# Changing a nanobody against the toxin RelE

Target, the addiction module toxin RelE from Gammaproteobacteria: MRIITMQEKELIYKGDTEKKLESFPAEQREKFVADLVRLQYGLQPMMKTKSMQGLGKGVIEICKNGKPAYRVVYVIKDEKVYVLEAFVKTSNQTDSKHEKTIKQRYRDI

Starting nanobody: QVKLQESGGGLVQPGESLTLSCAVSVRNPTILEMGWYRQAPGKQREMVASIFGKNVIDYLDSVKGRFTVSRDNTKNTVKLQMNSLKPEDTAIYYCNALVKQGKLYLTYWGQGTQVTVSS

Co-folded model of the target and the binder:
Amino acid sequence: MRIITMQEKELIYKGDTEKKLESFPAEQREKFVADLVRLQYGLQPMMKTKSMQGLGKGVIEICKNGKPAYRVVYVIKDEKVYVLEAFVKTSNQTDSKHEKTIKQRYRDI
Amino acid sequence: QVKLQESGGGLVQPGESLTLSCAVSVRNPTILEMGWYRQAPGKQREMVASIFGKNVIDYLDSVKGRFTVSRDNTKNTVKLQMNSLKPEDTAIYYCNALVKQGKLYLTYWGQGTQVTVSS
Repeated sequence: MRIITMQEKELIYKGDTEKKLESFPAEQREKFVADLVRLQYGLQPMMKTKSMQGLGKGVIEICKNGKPAYRVVYVIKDEKVYVLEAFVKTSNQTDSKHEKTIKQRYRDI
Repeated sequence: QVKLQESGGGLVQPGESLTLSCAVSVRNPTILEMGWYRQAPGKQREMVASIFGKNVIDYLDSVKGRFTVSRDNTKNTVKLQMNSLKPEDTAIYYCNALVKQGKLYLTYWGQGTQVTVSS
């Protein structure tokens, strides 16, 4: 019988993502932080997620829908949880600037 | 330093109930979330129930309606009432706390308590 031992992955905020996350309203920020902590322990986020095709292998977005909507994008690599972007979505417009940022930060890891 | 201590595990028959309790030993903490996770042999640890803030409660789908989580902020304790227990509930149950300390977010785990529901 093999017992799976949980090990805490390192949490790494790329660029200004920690500052952006700190700027979220407290309730939303704390829910995203709880999900990032779950990821550090190999657990699944509680909030809805979306695979981000074309932005990098394994790149996933955690979604808090609403007006406004909130997004945190991460990838897990080499026993680390990298936060690649965090932002407030105030419209349904294309987020091409966020996608460019995510691609750049993914390449930098 | 934050310490978590679980109690209330044991061996029971299907359909019976158990109450797990977890006390958090800290001075003046801001505890944002408390909850229960479980891990069966060969499986990943999974969230069973959590309380975020005062009243934002989440449950694992398979325990909804059977388990009830509650928190006593005056004693910094979290309890898990487990009713209608089934063999698939057999696992080590871990208490978890998410604590805010200044700008830092820190998580703490208990040592776990065994719950065994005979088959």

The site is mostly helical. It combines charged target residues (E27, E30, K31, R38) with hydrophobic ones (V33, A34, V37, Y41, and loop residues L43 and M46). Numbering is sequential along each chain, and residues belong to the nanobody unless labelled as the target's.

All structures and outcomes here are computed rather than measured, with each change judged by how a predictive model rates the interface. Each design builds on the running best, initially the starting nanobody.

## Design 1

Q: What do L32T and E33D in CDR1 do?

A: The modelled interaction gets weaker. Originally, L32 rests against target E30, and E33 forms a salt bridge with target R38. Both replacements are smaller and may reach less well, but the variant cannot be placed reliably.

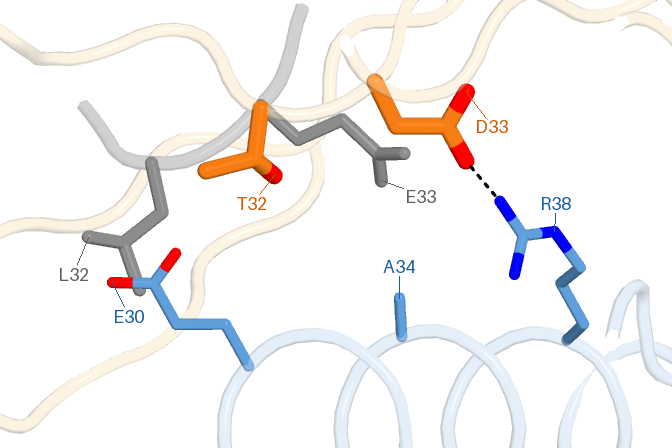
L32T and E33D, with old side chains gray, new ones orange, and target E30, A34 and R38 blue. Here and below, any dashes link polar atoms that lie close in one sampled model; the text follows the consensus of the predictions, so the two can differ.

## Design 2

Q: How does S50L in CDR2 fare with Y105D in CDR3?

A: The pair weakens the modelled interaction. S50 only grazes target R38, whereas Y105 hydrogen-bonds to target R29 and lies against target E30 and V33. No dependable pose emerges, though aspartate removes the ring and might repel target E30.

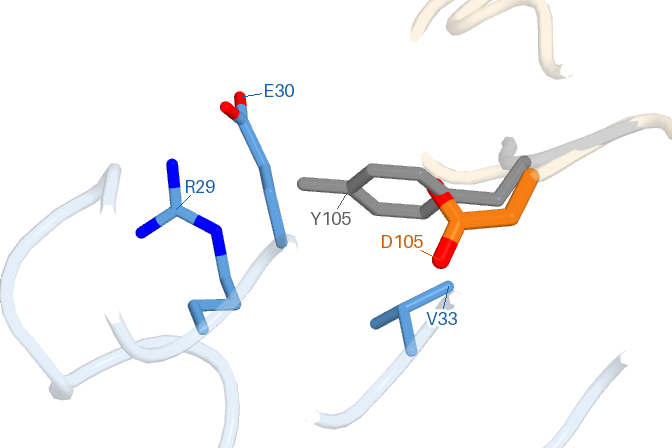
Y105D laid onto the earlier pose, with target R29, E30 and V33.

## Design 3

Q: What about F52V in CDR2 with T107V in CDR3?

A: Predicted binding is weaker. F52 covers target E30 and K31, and T107 meets target V37 and Y41. The valines remove a ring and a hydroxyl, respectively, but the uncertain pose cannot show which loss matters.

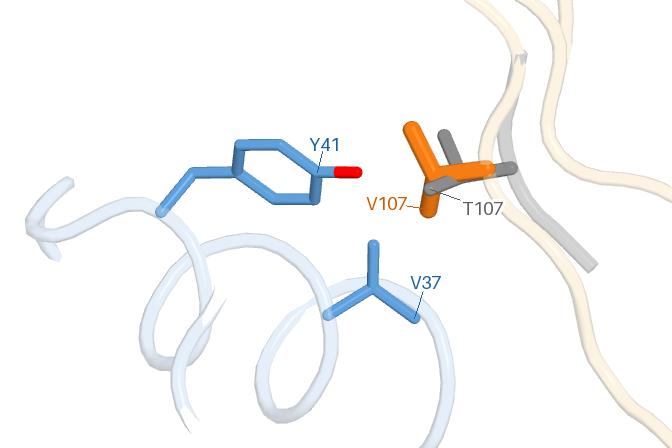
T107V laid onto the earlier pose, with target V37 and Y41.

## Design 4

Q: What follows from L32I and Y105K?

A: The modelled interaction weakens, with no trustworthy pose. Both original residues touch target E30. Lysine could in principle pair with that glutamate, but may be a poor substitute for a ring against target V33.

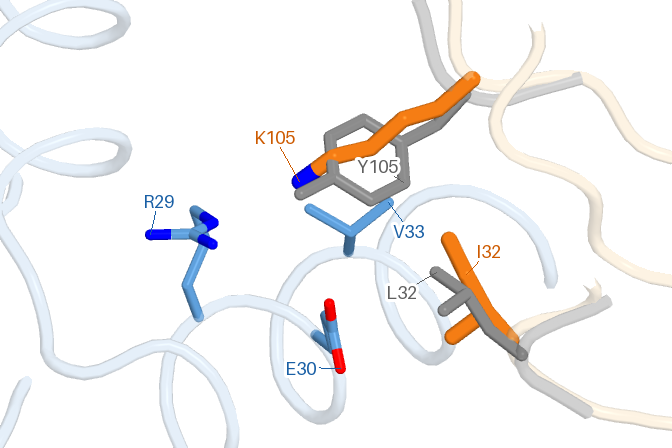
L32I and Y105K laid onto the earlier pose, with target R29, E30 and V33.

## Design 5

Q: What if L32D accompanies F52V?

A: Computed binding gets weaker, and the pose is unresolved. Two hydrophobic contacts with target E30 are altered together, plausibly reducing packing while bringing like charges close.

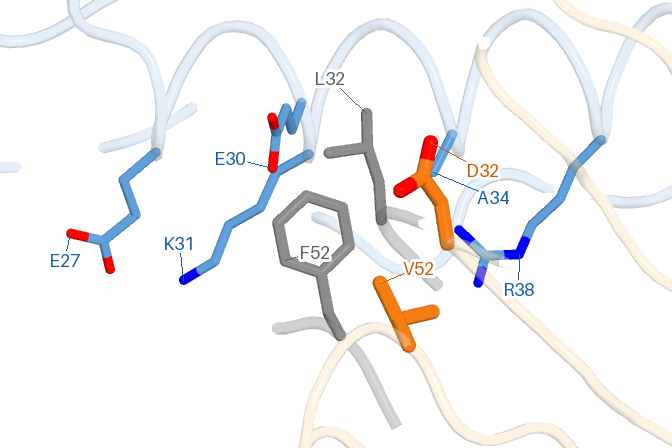
L32D and F52V, with target E27, E30, K31, A34 and R38.

## Design 6

Q: How does D58L in CDR2 combine with Y105D?

A: The result is a weaker modelled interaction. D58 touches target M46, a reasonable neighbour for leucine, but losing the Y105 ring could mask any benefit. No reliable pose settles the matter.

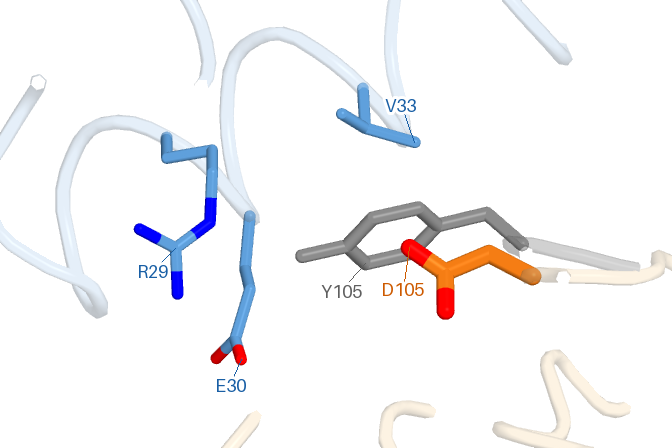
Y105D laid onto the earlier pose, with target R29, E30 and V33.

## Design 7

Q: What does V56E in CDR2 do alone?

A: The modelled interaction gets stronger, making this the running best. Valine only brushes target K31, whereas the longer, negatively charged glutamate forms a salt bridge with it. That pairing probably explains the gain.

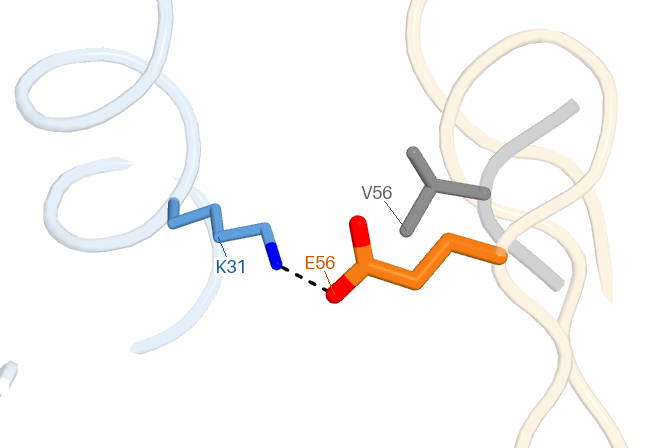
V56E, with target K31.

## Design 8

Q: What happens with F52Y?

A: Predicted binding weakens. Tyrosine adds just a hydroxyl to the ring lying against target E30 and K31. This polar group may be hard to accommodate, although the pose is too uncertain to tell.

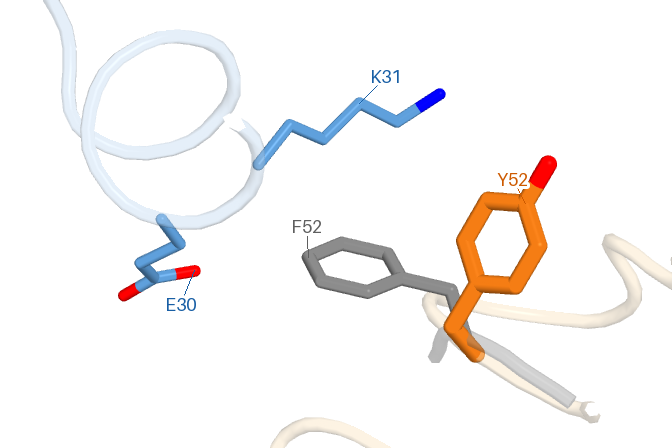
F52Y laid onto the earlier pose, with target E30 and K31.

## Design 9

Q: How do L106Y and T107M in CDR3 fare?

A: They strengthen the modelled interaction, and both join the running best. Position 106 has no consistent target contact before or after. M107, like threonine, meets target V37 and Y41, and its longer nonpolar side chain may suit them better, though neither change is isolated.

The nanobody also moves. K100 gains a salt bridge with target E30, Y105 loses its hydrogen bond to target R29, and W109 leaves target Y41.

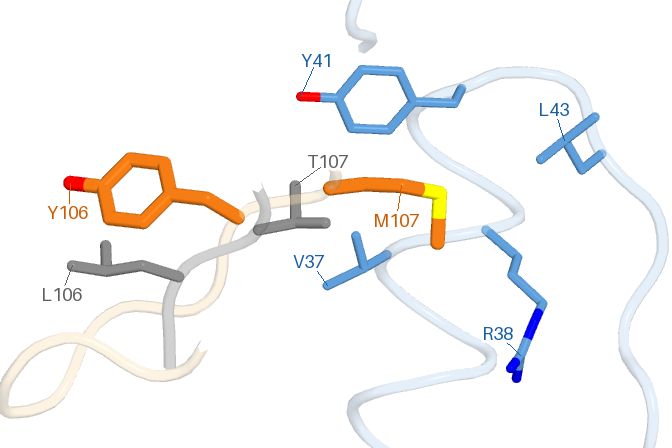
L106Y and T107M, with target V37, R38, Y41 and L43.

## Design 10

Q: What is the effect of Y105F?

A: The modelled interaction is about the same, so the running best keeps tyrosine. Y105 now rests on target V33, while phenylalanine touches target E30 and V33. The hydroxyl appears dispensable in this pose.

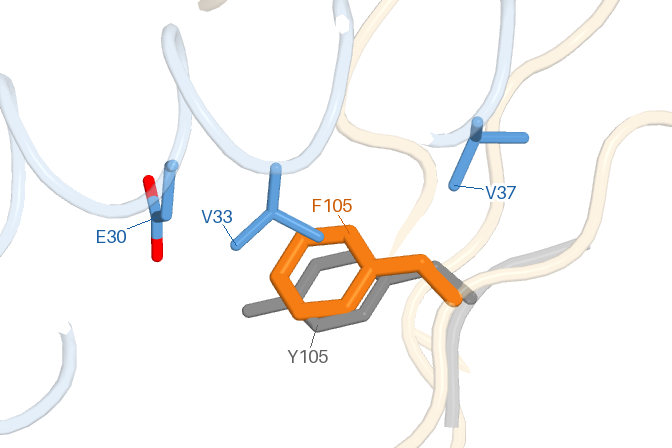
Y105F, with target E30, V33 and V37.

## Design 11

Q: What comes of K54S in CDR2 with L98I in CDR3?

A: The modelled interaction gets far stronger, and this becomes the running best. K54 has no steady partner, but S54 makes two hydrogen bonds with target E30, one involving backbone. I98 keeps leucine's contacts with target A34 and V37.

As the pose adjusts, L32 gains target V33 and A34, and F52 also reaches target A34. D58, K100 and W109 lose contacts with target M46, E30 and M6, respectively. A small polar residue may let the loops settle closer, but either change could contribute.

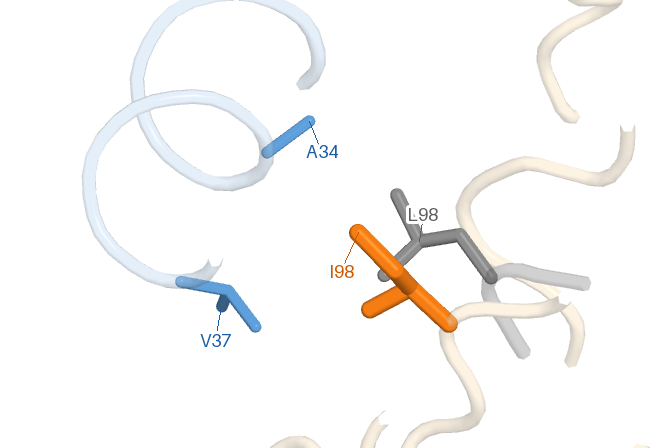
L98I, with target A34 and V37.

## Design 12

Q: What do E33D and E56G do together?

A: Predicted binding becomes far weaker. Glycine gives up E56's salt bridge with target K31 and its packing against target E27 and K31. D33 still pairs with target R38, but the nanobody shifts: Y37 loses its hydrogen bond to that arginine, and L32 leaves target V33 and A34. Design 7 suggests that losing E56 matters, though E33D may add to the cost.

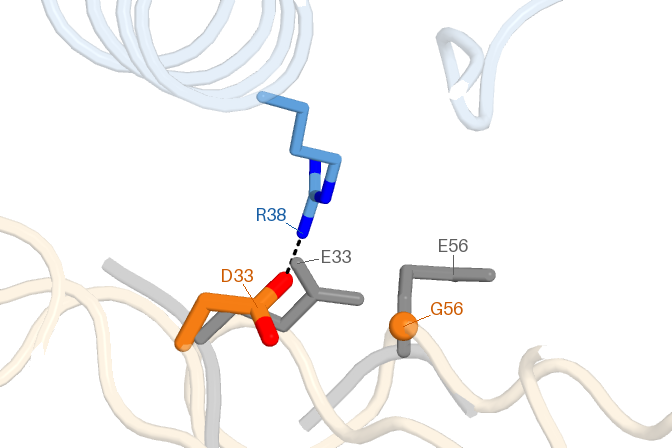
E33D and E56G, with the old binder laid onto the new pose beside target R38.

## Design 13

Q: What about D58G with Y106F?

A: This weakens the modelled interaction. In the running best, D58 forms a salt bridge with target K31. Glycine removes it, and E56 stops packing against the same lysine. F106 merely skims target E8 and Y41, so D58G seems the likelier cause.

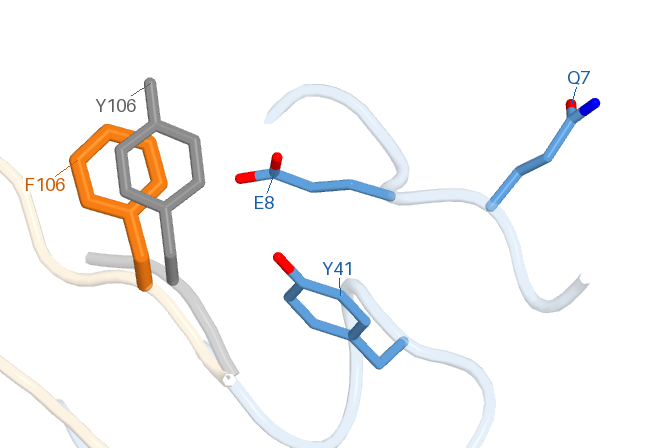
Y106F, with target Q7, E8 and Y41.

## Design 14

Q: How does L32P fare alongside Y108L in CDR3?

A: Computed binding is weaker. L32 spans target E30, V33 and A34, while proline only grazes the glutamate. Position 108 has no steady contact either way. The shifted pose gains contacts with target M46 and a K100 salt bridge to target E30, but loses Y37's hydrogen bond and S54's backbone hydrogen bond. Proline's short, rigid ring may be responsible.

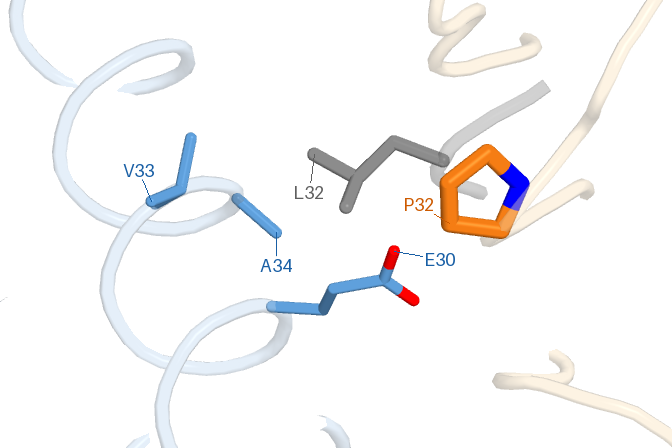
L32P, with target E30, V33 and A34.

## Design 15

Q: What does S50W do?

A: The modelled interaction gets weaker. Serine hardly reaches target R38, whereas tryptophan presses against target R38 and M46. However, the nanobody moves, L32 leaves target V33 and A34, and Y37 loses its hydrogen bond to target R38. The added bulk seems to displace more useful contacts.

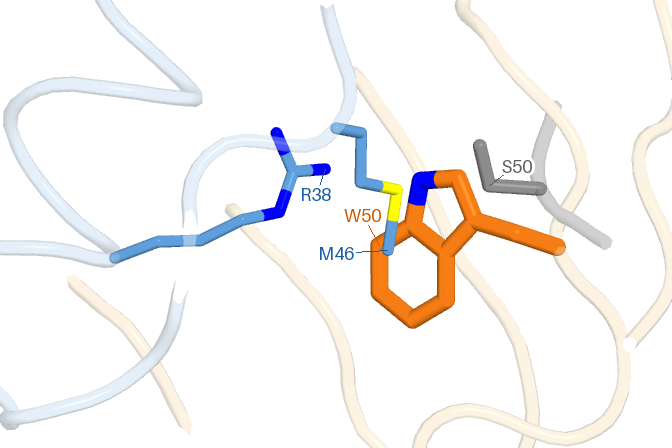
S50W, with target R38 and M46.

## Design 16

Q: What follows from L32F and D58N?

A: Predicted binding is essentially unchanged, and the running best stands. F32 covers target E30, V33 and A34 as leucine does. N58 gives up the salt bridge with target K31, S54 loses its backbone hydrogen bond, and E56 loses some packing, while M47 gains contact with target R38. Gains and losses may cancel.

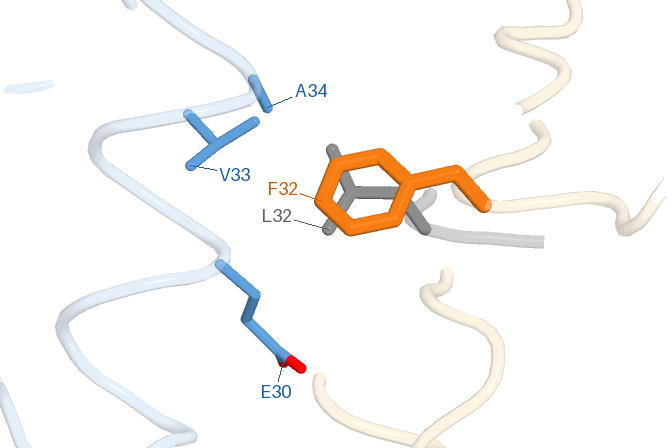
L32F, with target E30, V33 and A34.

## Design 17

Q: What is the effect of Y105S?

A: The modelled interaction becomes far weaker. Tyrosine lies across target V33 and V37, which serine scarcely reaches. L32 also loses packing, and M107 loses a backbone hydrogen bond with target Y41. Together with design 10, this suggests that the ring matters more than the hydroxyl.

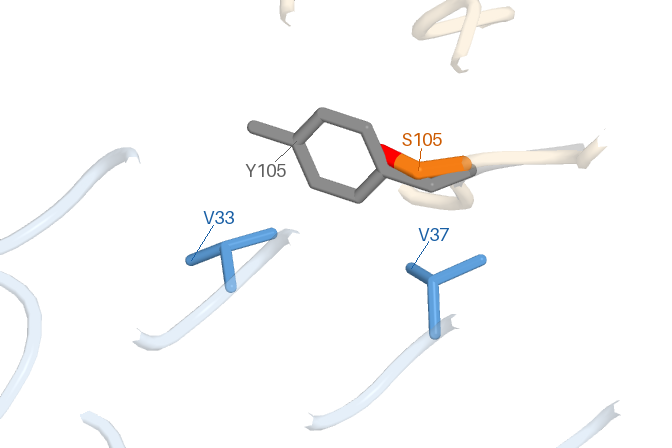
Y105S, with target V33 and V37.

## The overall best

Design 11 is the best, carrying K54S, V56E, L98I, L106Y and T107M. Its modelled interaction is far stronger than the starting nanobody's, and its interface is confidently predicted.

Final sequence: QVKLQESGGGLVQPGESLTLSCAVSVRNPTILEMGWYRQAPGKQREMVASIFGSNEIDYLDSVKGRFTVSRDNTKNTVKLQMNSLKPEDTAIYYCNAIVKQGKLYYMYWGQGTQVTVSS

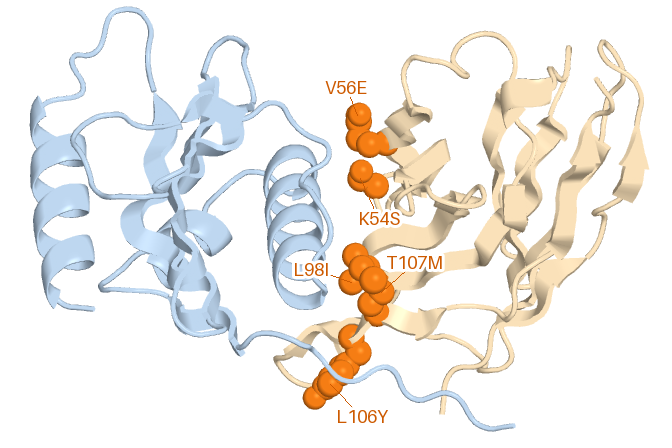
The final complex, with the target pale blue, the nanobody pale orange, and side chains that differ from the start as orange spheres.

## What this target wants

The predictions favor hydrophobic cover over target V33, A34, V37 and Y41. This comes from leucine or possibly phenylalanine at 32, isoleucine at 98, an aromatic ring at 105 and methionine at 107. F52 extends the cover across target E30 and K31, while framework M47 and W109 meet target M46 and L43, respectively.

Around this patch, they favor matched polar partners: acidic side chains at 56 and probably 58 for target K31, a small hydrogen-bonding residue at 54 for target E30, and E33 and Y37 for target R38.

They disfavor tryptophan at 50, tyrosine at 52 and loss of the ring at 105. Paired changes also argue, less directly, against small polar residues or proline at 32, aspartate at 33, valine at 52, and glycine at 56 or 58.